# Tuning a nanobody against a Shewanella XRE regulator

The target is a DNA-binding XRE family transcriptional regulator from Shewanella, possibly a single domain: MSVGSVIKQRRIALNMKQEDVAETIGVTVQTYGKWENDKTEPKASQIAALSSLLNLPEKVICSGKYPENISDNPMQFMNKFGKLVHHVDDFSLVLTMYDFIEDEEGFYKALLKESELPKEHFEG

The starting nanobody is: QVQLVESGGGLVQPRGSLRLSCAASGFTFSNYIMSWYRQAPGKEREMVSTIFVNPDITNYSDSVKGRFTISRDNAKNTVYLHMNSLKPEDTAVYYCNAHGYLFSPWGQGTQVTVSS

Predicted structure:
């Protein structure tokens, strides 16, 4: 994917016309259209404005790639997770994981079982 | 748990009004672009309206412009759709969606029926 394709895909997902994005960013629709078609690139300040409007991290826009879905293959997940966990503090890691846990009680029980710690130690 | 719960649907006469609400929980509501979609029987789901993180930025489908107004209350984690001048063509299940770039949760929907 490209910078242009990322901003195009996001614009379409948000049901916006090119004119709407261009007006909000403060450029002509021709200029914006060239960005979507990879004929020119936005400046750094324009990427910041696109990030704010489209609600996409600047990193996603600049890389030209959406994060892919994590595979159902546990080995692929573990490789990516293990690499990232060393760059995130423990508090942020726990809060981030909590938002994606569908079964909080099941997850807690599984961790307790793997820890071999007494159940009483972690139940209030 | 991420949850979106729509309410305010019902049966209404043509040219009547309804206000839909979508209560959000389990995520930082103020950081999300929020949309209303609708789906009539036998038709594809279509966008109705979107409100951005900056609530002054809104978008409407051509079929509802001038009749529907989207708004949000970040203190109550709620997005609203005020529907005025309702037509039989507006009859549909209305869905709330939060536009995440990794995960875009949907509500279960609320039925709006405009009698002919």
């Amino acid at each position: 994917m490209s910078v242009g394709s990322v901003i195009k895909q996001r614009r379409i997902a948000l049901n916006m016309k090119q004119e709407d994005v261009a007006e909000t960013i403060g450029v002509t629709v021709q200029t914006y259209g060239k960005w979507e078609n990879d004929k020119t690139e936005p400046k750094a300040s324009q990427i910041a404005a696109l990030s704010s409007l489209l609600n996409l991290p600047e990193k996603v826009i600049c890389s030209g790639k959406y994060p892919e879905n994590i595979s159902d293959n546990p080995m692929q997940f573990m490789n990516k997770f293990g690499k990232l966990v060393h760059h995130v503090d423990d508090f942020s890691l726990v809060l981030t994981m909590y938002d994606f846990i569908e079964d909080e009680e099941g997850f807690y029980k599984a961790l307790l079982k793997e820890s071999e710690l007494p159940k009483e130690h972690f139940e209030g | 748990q991420v949850q979106l719960v729509e309410s305010g649907g019902g049966l209404v006469q043509p040219r009547g009004s309804l206000r839909l609400s979508c209560a959000a929980s389990g995520f930082t509501f103020s950081n999300y672009i929020m949309s209303w979609y609708r789906q009539a029987p036998g038709k594809e789901r279509e966008m109705v309206s979107t409100i951005f993180v900056n609530p002054d930025i809104t978008n409407y489908s051509d079929s509802v412009k001038g009749r529907f107004t989207i708004s949000r209350d970040n203190a109550k984690n709620t997005v609203y759709l005020h529907m005025n001048s309702l037509k039989p063509e507006d009859t549909a299940v209305y869905y709330c969606n939060a536009h995440g770039y990794l995960f875009s949760p949907w509500g279960q929907g609320t039925q709006v029926t405009v009698s002919s």

The target site combines helical residues, including Arg10, Leu14, Asp20, Thr24 and Leu53, with loops carrying Asn15 to Lys17, Asn55 to Pro57, and Pro67. Numbering is sequential along each chain, not by antibody convention. All structures and binding effects here are predictions, not laboratory measurements.

Each mutation alters the binder, and each mutant is compared with the parent sequence, the best design so far.

## H99D

Problem: His99 in CDR3 touches target Leu14 and makes a backbone hydrogen bond with Arg10. What does an acid do here?

Solution: Computed binding goes up, and H99D is kept. Asp99 forms a salt bridge with target Arg10, so complementary charge is the likely reason.

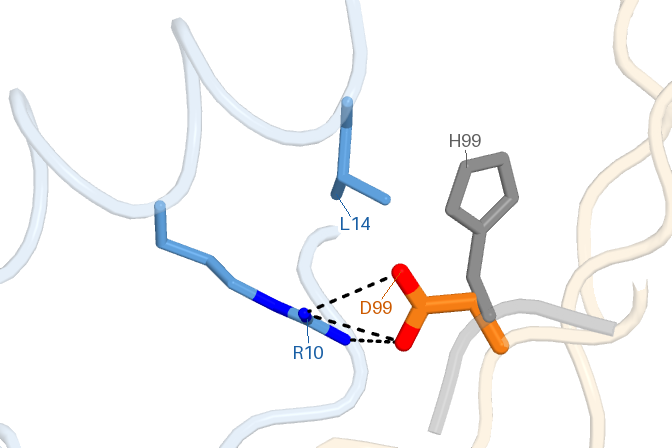
H99D near target Arg10 and Leu14, the old binder overlaid on the new pose, with old side chain gray, new orange and target blue. Throughout, dashed lines are the polar contacts of just the one model drawn; the discussion ignores those that don't recur across predictions.

## T28D/F103R

Problem: Neither Thr28 in CDR1 nor Phe103 in CDR3 steadily contacts the target. Do charges here matter?

Solution: Predicted affinity hardly moves, and the parent sequence stays. Neither new charge finds a steady partner.

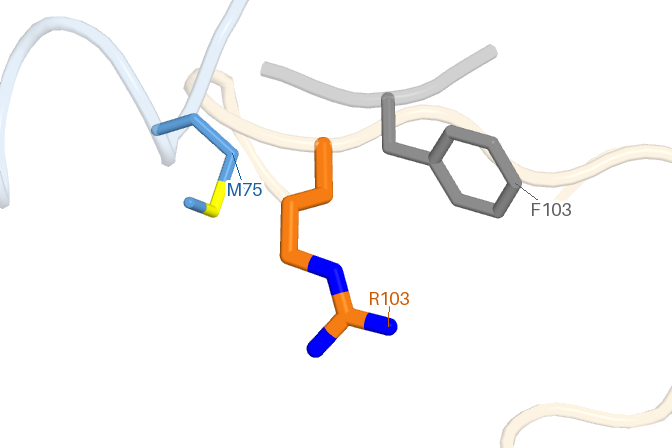
F103R near target Met75.

## V53L

Problem: Val53 in CDR2 only grazes target Asn55. What about a longer side chain?

Solution: The mutant is predicted to bind more tightly and becomes the parent sequence. Binder Leu53 rests against target Asn55, its extra carbon probably closing a gap.

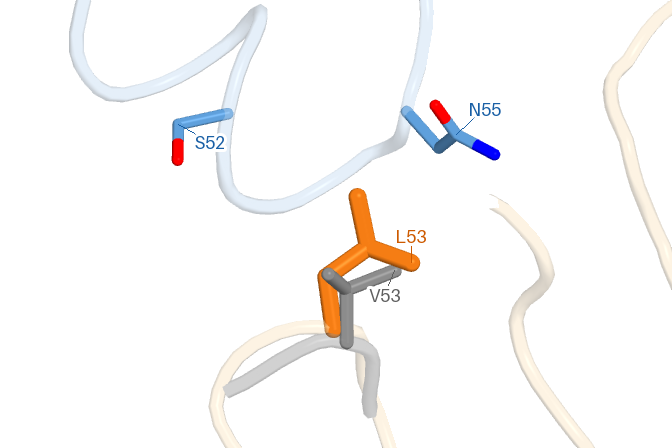
V53L near target Ser52 and Asn55.

## N59Y

Problem: Asn59 in CDR2 hydrogen-bonds to the backbone of target Asn15. How does tyrosine compare?

Solution: The calculation disfavors it. Tyr59 touches and hydrogen-bonds to target Asp20, but the Asn15 bond goes, as does a backbone bond between binder Asp99 and target Asn55. In these surroundings, the losses apparently outweigh the gain.

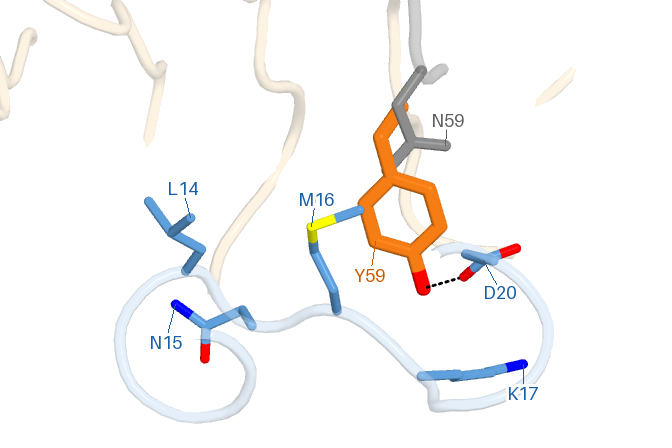
N59Y near target Asn15, Met16 and Asp20.

## F52V/F103Y

Problem: Phe52 in CDR2 lies against target Met16 and Leu53, and Phe103 now meets target Pro74. What if the first shrinks and the second gains a hydroxyl?

Solution: Computed binding goes down sharply, with no reliable pose. Valine may leave a hollow where the ring sat, though the mutations are not separated.

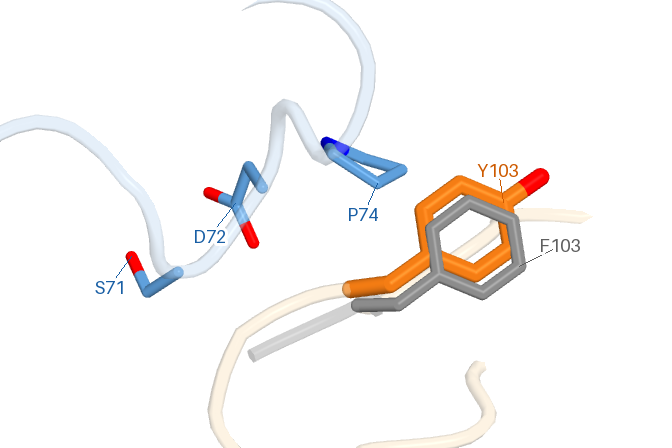
F103Y overlaid on the parent pose, near target Ser71, Asp72 and Pro74.

## F52L/D99S

Problem: Phe52 covers target Met16 and Leu53, while Asp99 bonds to target Arg10 and Asn55. Can leucine and serine substitute?

Solution: Predicted affinity falls steeply, and the binder's placement becomes uncertain. Losing the ring, the charge or both could be responsible.

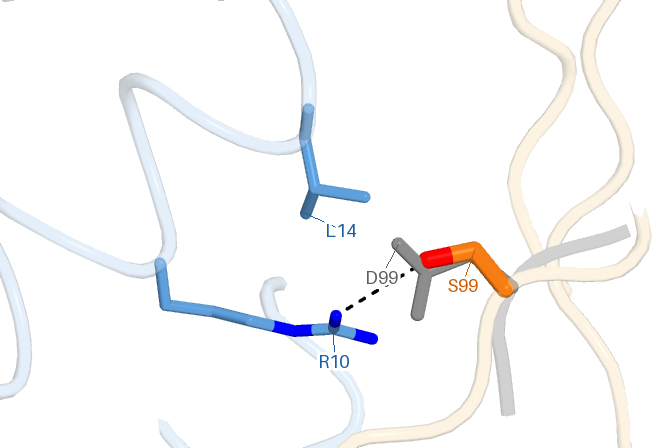
D99S near target Arg10 and Leu14.

## S104Y

Problem: Ser104 in CDR3 brushes target Asp72. What does a large ring change?

Solution: Computed binding stays level, so the mutation is dropped. Tyr104 hydrogen-bonds to target Asn69 while binder Ile57 leaves target Thr24, perhaps an even trade.

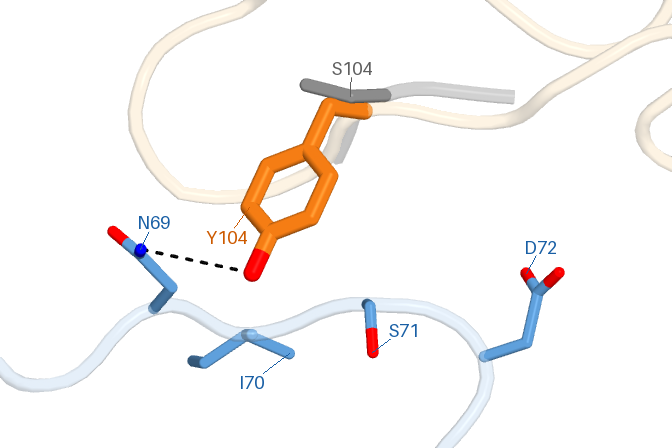
S104Y near target Asn69 and Asp72.

## S104N

Problem: What if the same Ser104, beside target Asp72, becomes an amide?

Solution: The calculation is indifferent. Asn104 has no lasting contact, and binder Ile57 again leaves target Thr24. Position 104 seems peripheral.

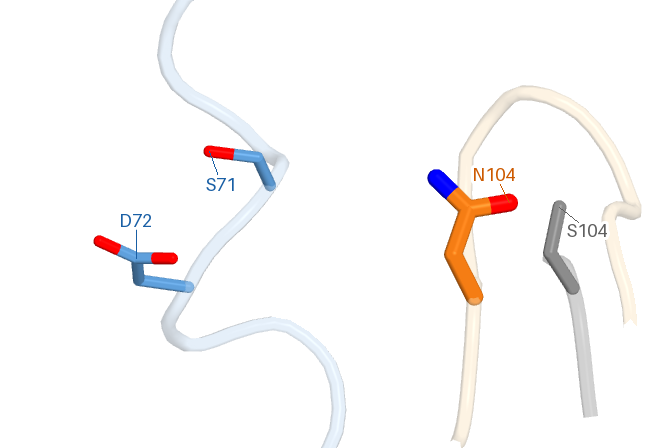
S104N near target Ser71 and Asp72.

## Y101T

Problem: Tyr101 in CDR3 sits against target Leu56, Pro57 and Pro67. How does threonine fare?

Solution: The mutant is predicted to bind far more weakly, with no dependable pose. Aromatic rings stack well on prolines, and threonine is probably too small to span this nonpolar patch.

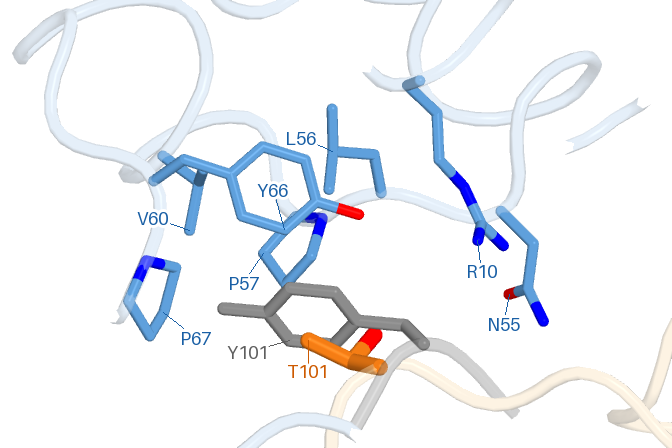
Y101T overlaid on the parent pose, near target Leu56, Pro57 and Pro67.

## N31D/F103Y

Problem: Asn31 in CDR1 makes a backbone hydrogen bond with target Asn55, and Phe103 touches target Pro74. What do an acid and a hydroxyl bring?

Solution: Predicted affinity is about the same, and neither is kept. Asp31 retains the bond, as backbone bonding needs no particular side chain, while Tyr103 has no steady contact.

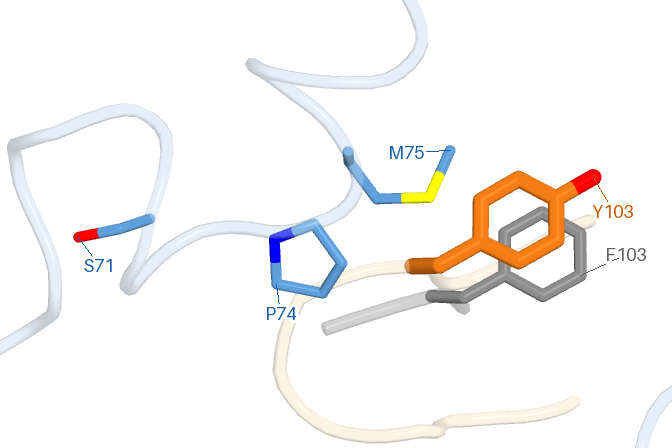
F103Y near target Ser71, Pro74 and Met75.

## I33L

Problem: Ile33 in CDR1 nestles against target Leu14 and Asn55. Is its isomer equivalent?

Solution: Computed binding goes down. Leu33 touches the same residues, so the contacts do not explain the drop; isoleucine's branching may simply fit better.

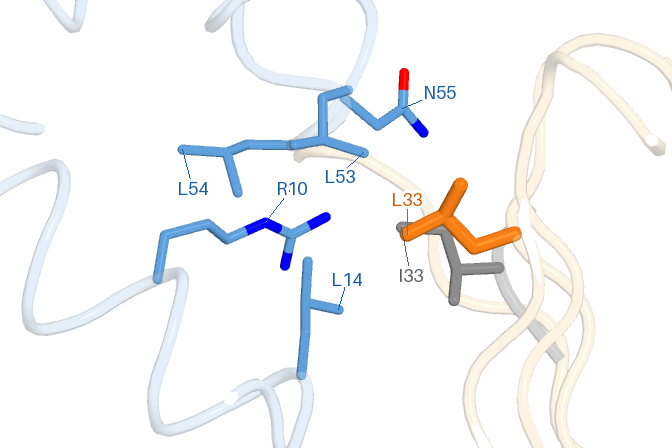
I33L near target Leu14 and Asn55.

## L53V/N59L

Problem: Binder Leu53 leans on target Asn55, and Asn59 bonds to target Asn15. What happens with valine restored and leucine at 59?

Solution: Predicted affinity holds steady, and the parent sequence stays. Val53 only skims target Asn55, Ile57 leaves target Thr24, and Leu59 meets target Met16. That nonpolar contact may offset the losses.

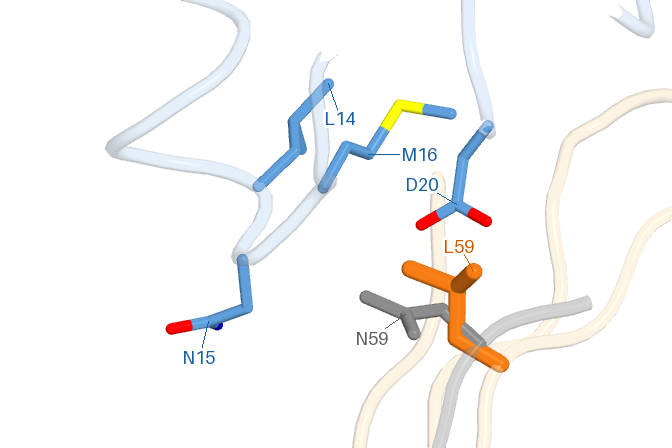
N59L near target Asn15, Met16 and Asp20.

## L53T/G100I

Problem: Binder Leu53 contacts target Asn55, which Gly100 in CDR3 just reaches. How do two beta-branched residues fare?

Solution: The calculation strongly disfavors the pair and finds no convincing arrangement. Threonine may lose packing, or isoleucine may strain the loop.

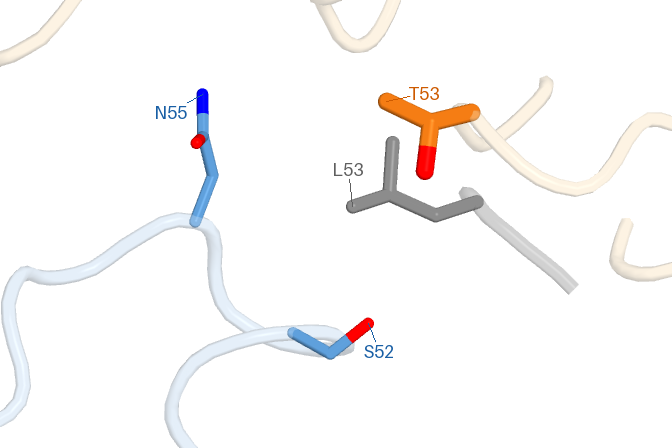
L53T near target Ser52 and Asn55.

## G100N/F103Y

Problem: Gly100 grazes target Asn55, and Phe103 lies on target Pro74. What follows with asparagine and tyrosine?

Solution: Predicted affinity rises, and both are carried forward. Asn100 brushes target Arg10 and Asn55, Tyr103 meets target Met75, and Tyr101 gains target Arg10. The binder's Ile57 contact with Thr24 and Asp99 bond to Asn55 disappear. CDR3 may be settling differently, but neither mutation can claim sole credit.

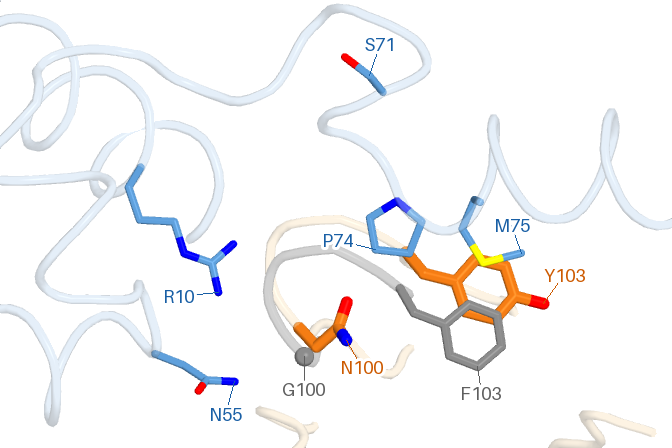
G100N/F103Y near target Arg10, Asn55, Pro74 and Met75.

## N100Y

Problem: Asn100 lightly touches target Arg10 and Asn55. What does more bulk do?

Solution: The mutant is predicted to bind more weakly. Tyr100 merely skims target Asn55, and Tyr101 trades target Arg10 for Val60. The added ring may nudge its neighbor aside.

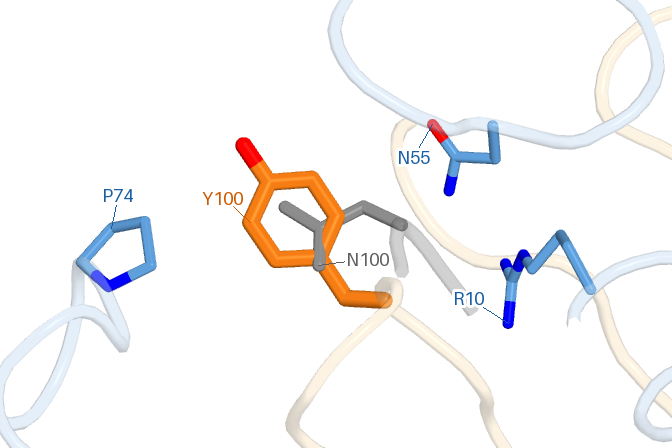
N100Y near target Arg10, Asn55 and Pro74.

## N59Y/S104N

Problem: Asn59 bonds to target Asn15, while Ser104 now lacks a steady partner. How do tyrosine and asparagine fare in this parent sequence?

Solution: Computed binding goes down. Tyr59 touches target Met16 and bonds to Asp20, Tyr103 gains target Asn73, and Asn104 stays free. Their earlier single mutants point to Tyr59 as the likelier cause.

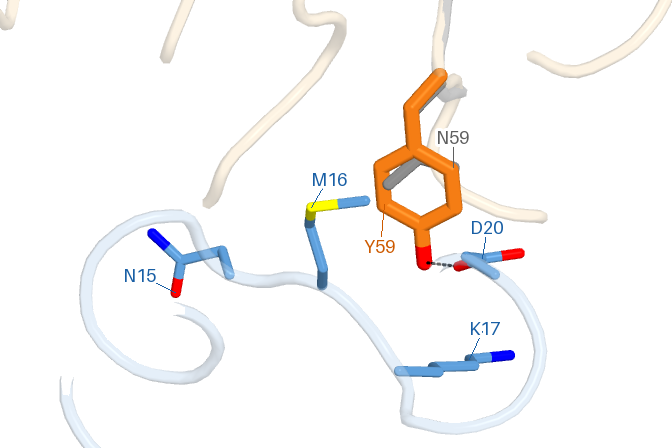
N59Y near target Asn15, Met16 and Asp20.

## F52V/S104N

Problem: Phe52 still covers target Met16 and Leu53, and Ser104 is unengaged. What does this pairing do?

Solution: Predicted affinity falls a long way, leaving no trustworthy pose. Since S104N alone was neutral earlier, an unfilled space beside Val52 is the likely cause.

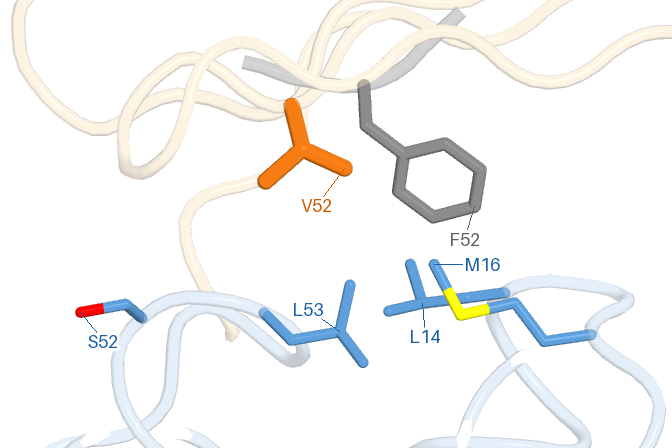
F52V near target Met16 and Leu53.

## F52V/N59Y

Problem: Phe52 rests on target Met16 and Leu53, and Asn59 bonds to target Asn15. What if both change together?

Solution: The calculation favors the pair, which becomes the parent sequence. Val52 keeps target Leu53, while Tyr59 packs against target Met16, Asp20 and Leu53 and hydrogen-bonds to Thr24. Binder Ile33 gains target Leu54, Asp99 gains Leu14, and Ile57 shifts from Leu53 to Thr24.

Each mutation was disfavored without the other. Valine probably makes room for tyrosine, which takes over the surface phenylalanine covered.

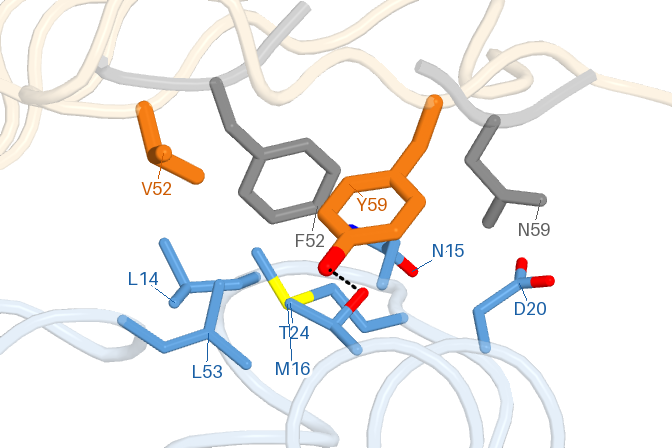
F52V/N59Y near target Met16, Asp20, Thr24 and Leu53.

## D99E/L102Y

Problem: Asp99 pairs with target Arg10 and touches Leu14, while Leu102 in CDR3 contacts target Pro67. What if both grow?

Solution: Computed binding goes down heavily, and no pose is credible. Glutamate may misplace the charge, or tyrosine may crowd target Pro67; this mutant cannot tell us which.

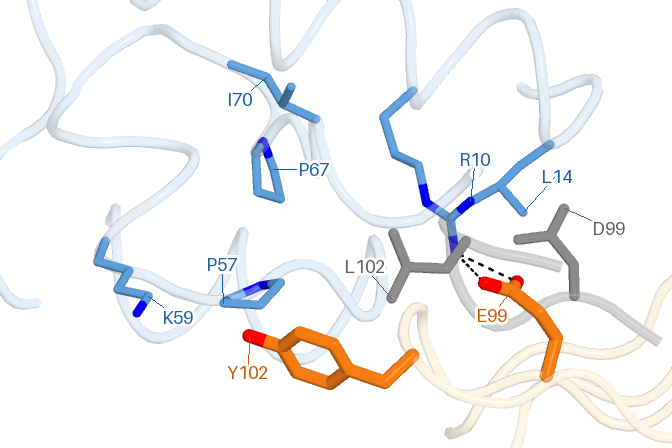
D99E/L102Y near target Arg10, Leu14 and Pro67.

## What this target wants

The best design carries F52V/V53L/N59Y/H99D/G100N/F103Y. It has a confidently modelled interface and is predicted to bind far more tightly than the start.

Its sequence is: QVQLVESGGGLVQPRGSLRLSCAASGFTFSNYIMSWYRQAPGKEREMVSTIVLNPDITYYSDSVKGRFTISRDNAKNTVYLHMNSLKPEDTAVYYCNADNYLYSPWGQGTQVTVSS

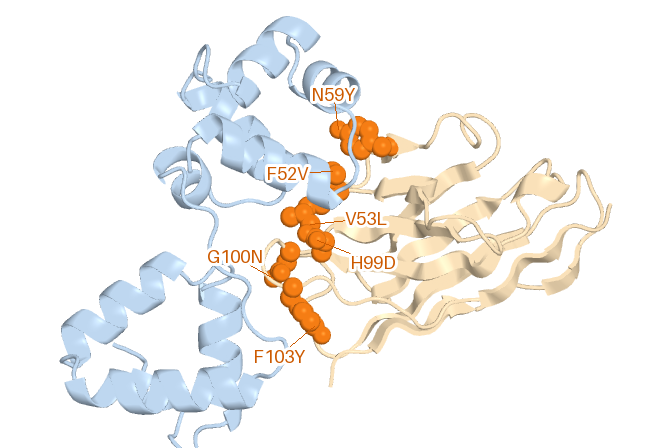
The final complex, target pale blue and binder pale orange, with mutated side chains as orange spheres.

In CDR3, the predictions favor a short acid at 99 facing target Arg10, and tyrosine at 101 across target Leu56, Pro57 and Pro67, with Leu102 alongside. Asn100 and Tyr103 are favored as a pair, though neither is a main contact in the final model.

Around target Leu14 and Asn55, they favor isoleucine at binder position 33 and leucine at 53. The patch at target Met16 and Leu53 seems to want one aromatic ring from position 52 or 59, preferably Tyr59 beside a small Val52. The final model also retains binder Asn31 at target Asn55 and framework Tyr37 and Met47 at Asn15, with Asp62 pairing with target Lys17.

The predictions argue against shrinking Tyr101, placing tyrosine at 100 or leucine at 33, and having rings at both 52 and 59 or at neither. Mutants that replace Asp99 are also disfavored, though each carries a second mutation. The changes tried at 28, 31 and 104 offer no computed gain.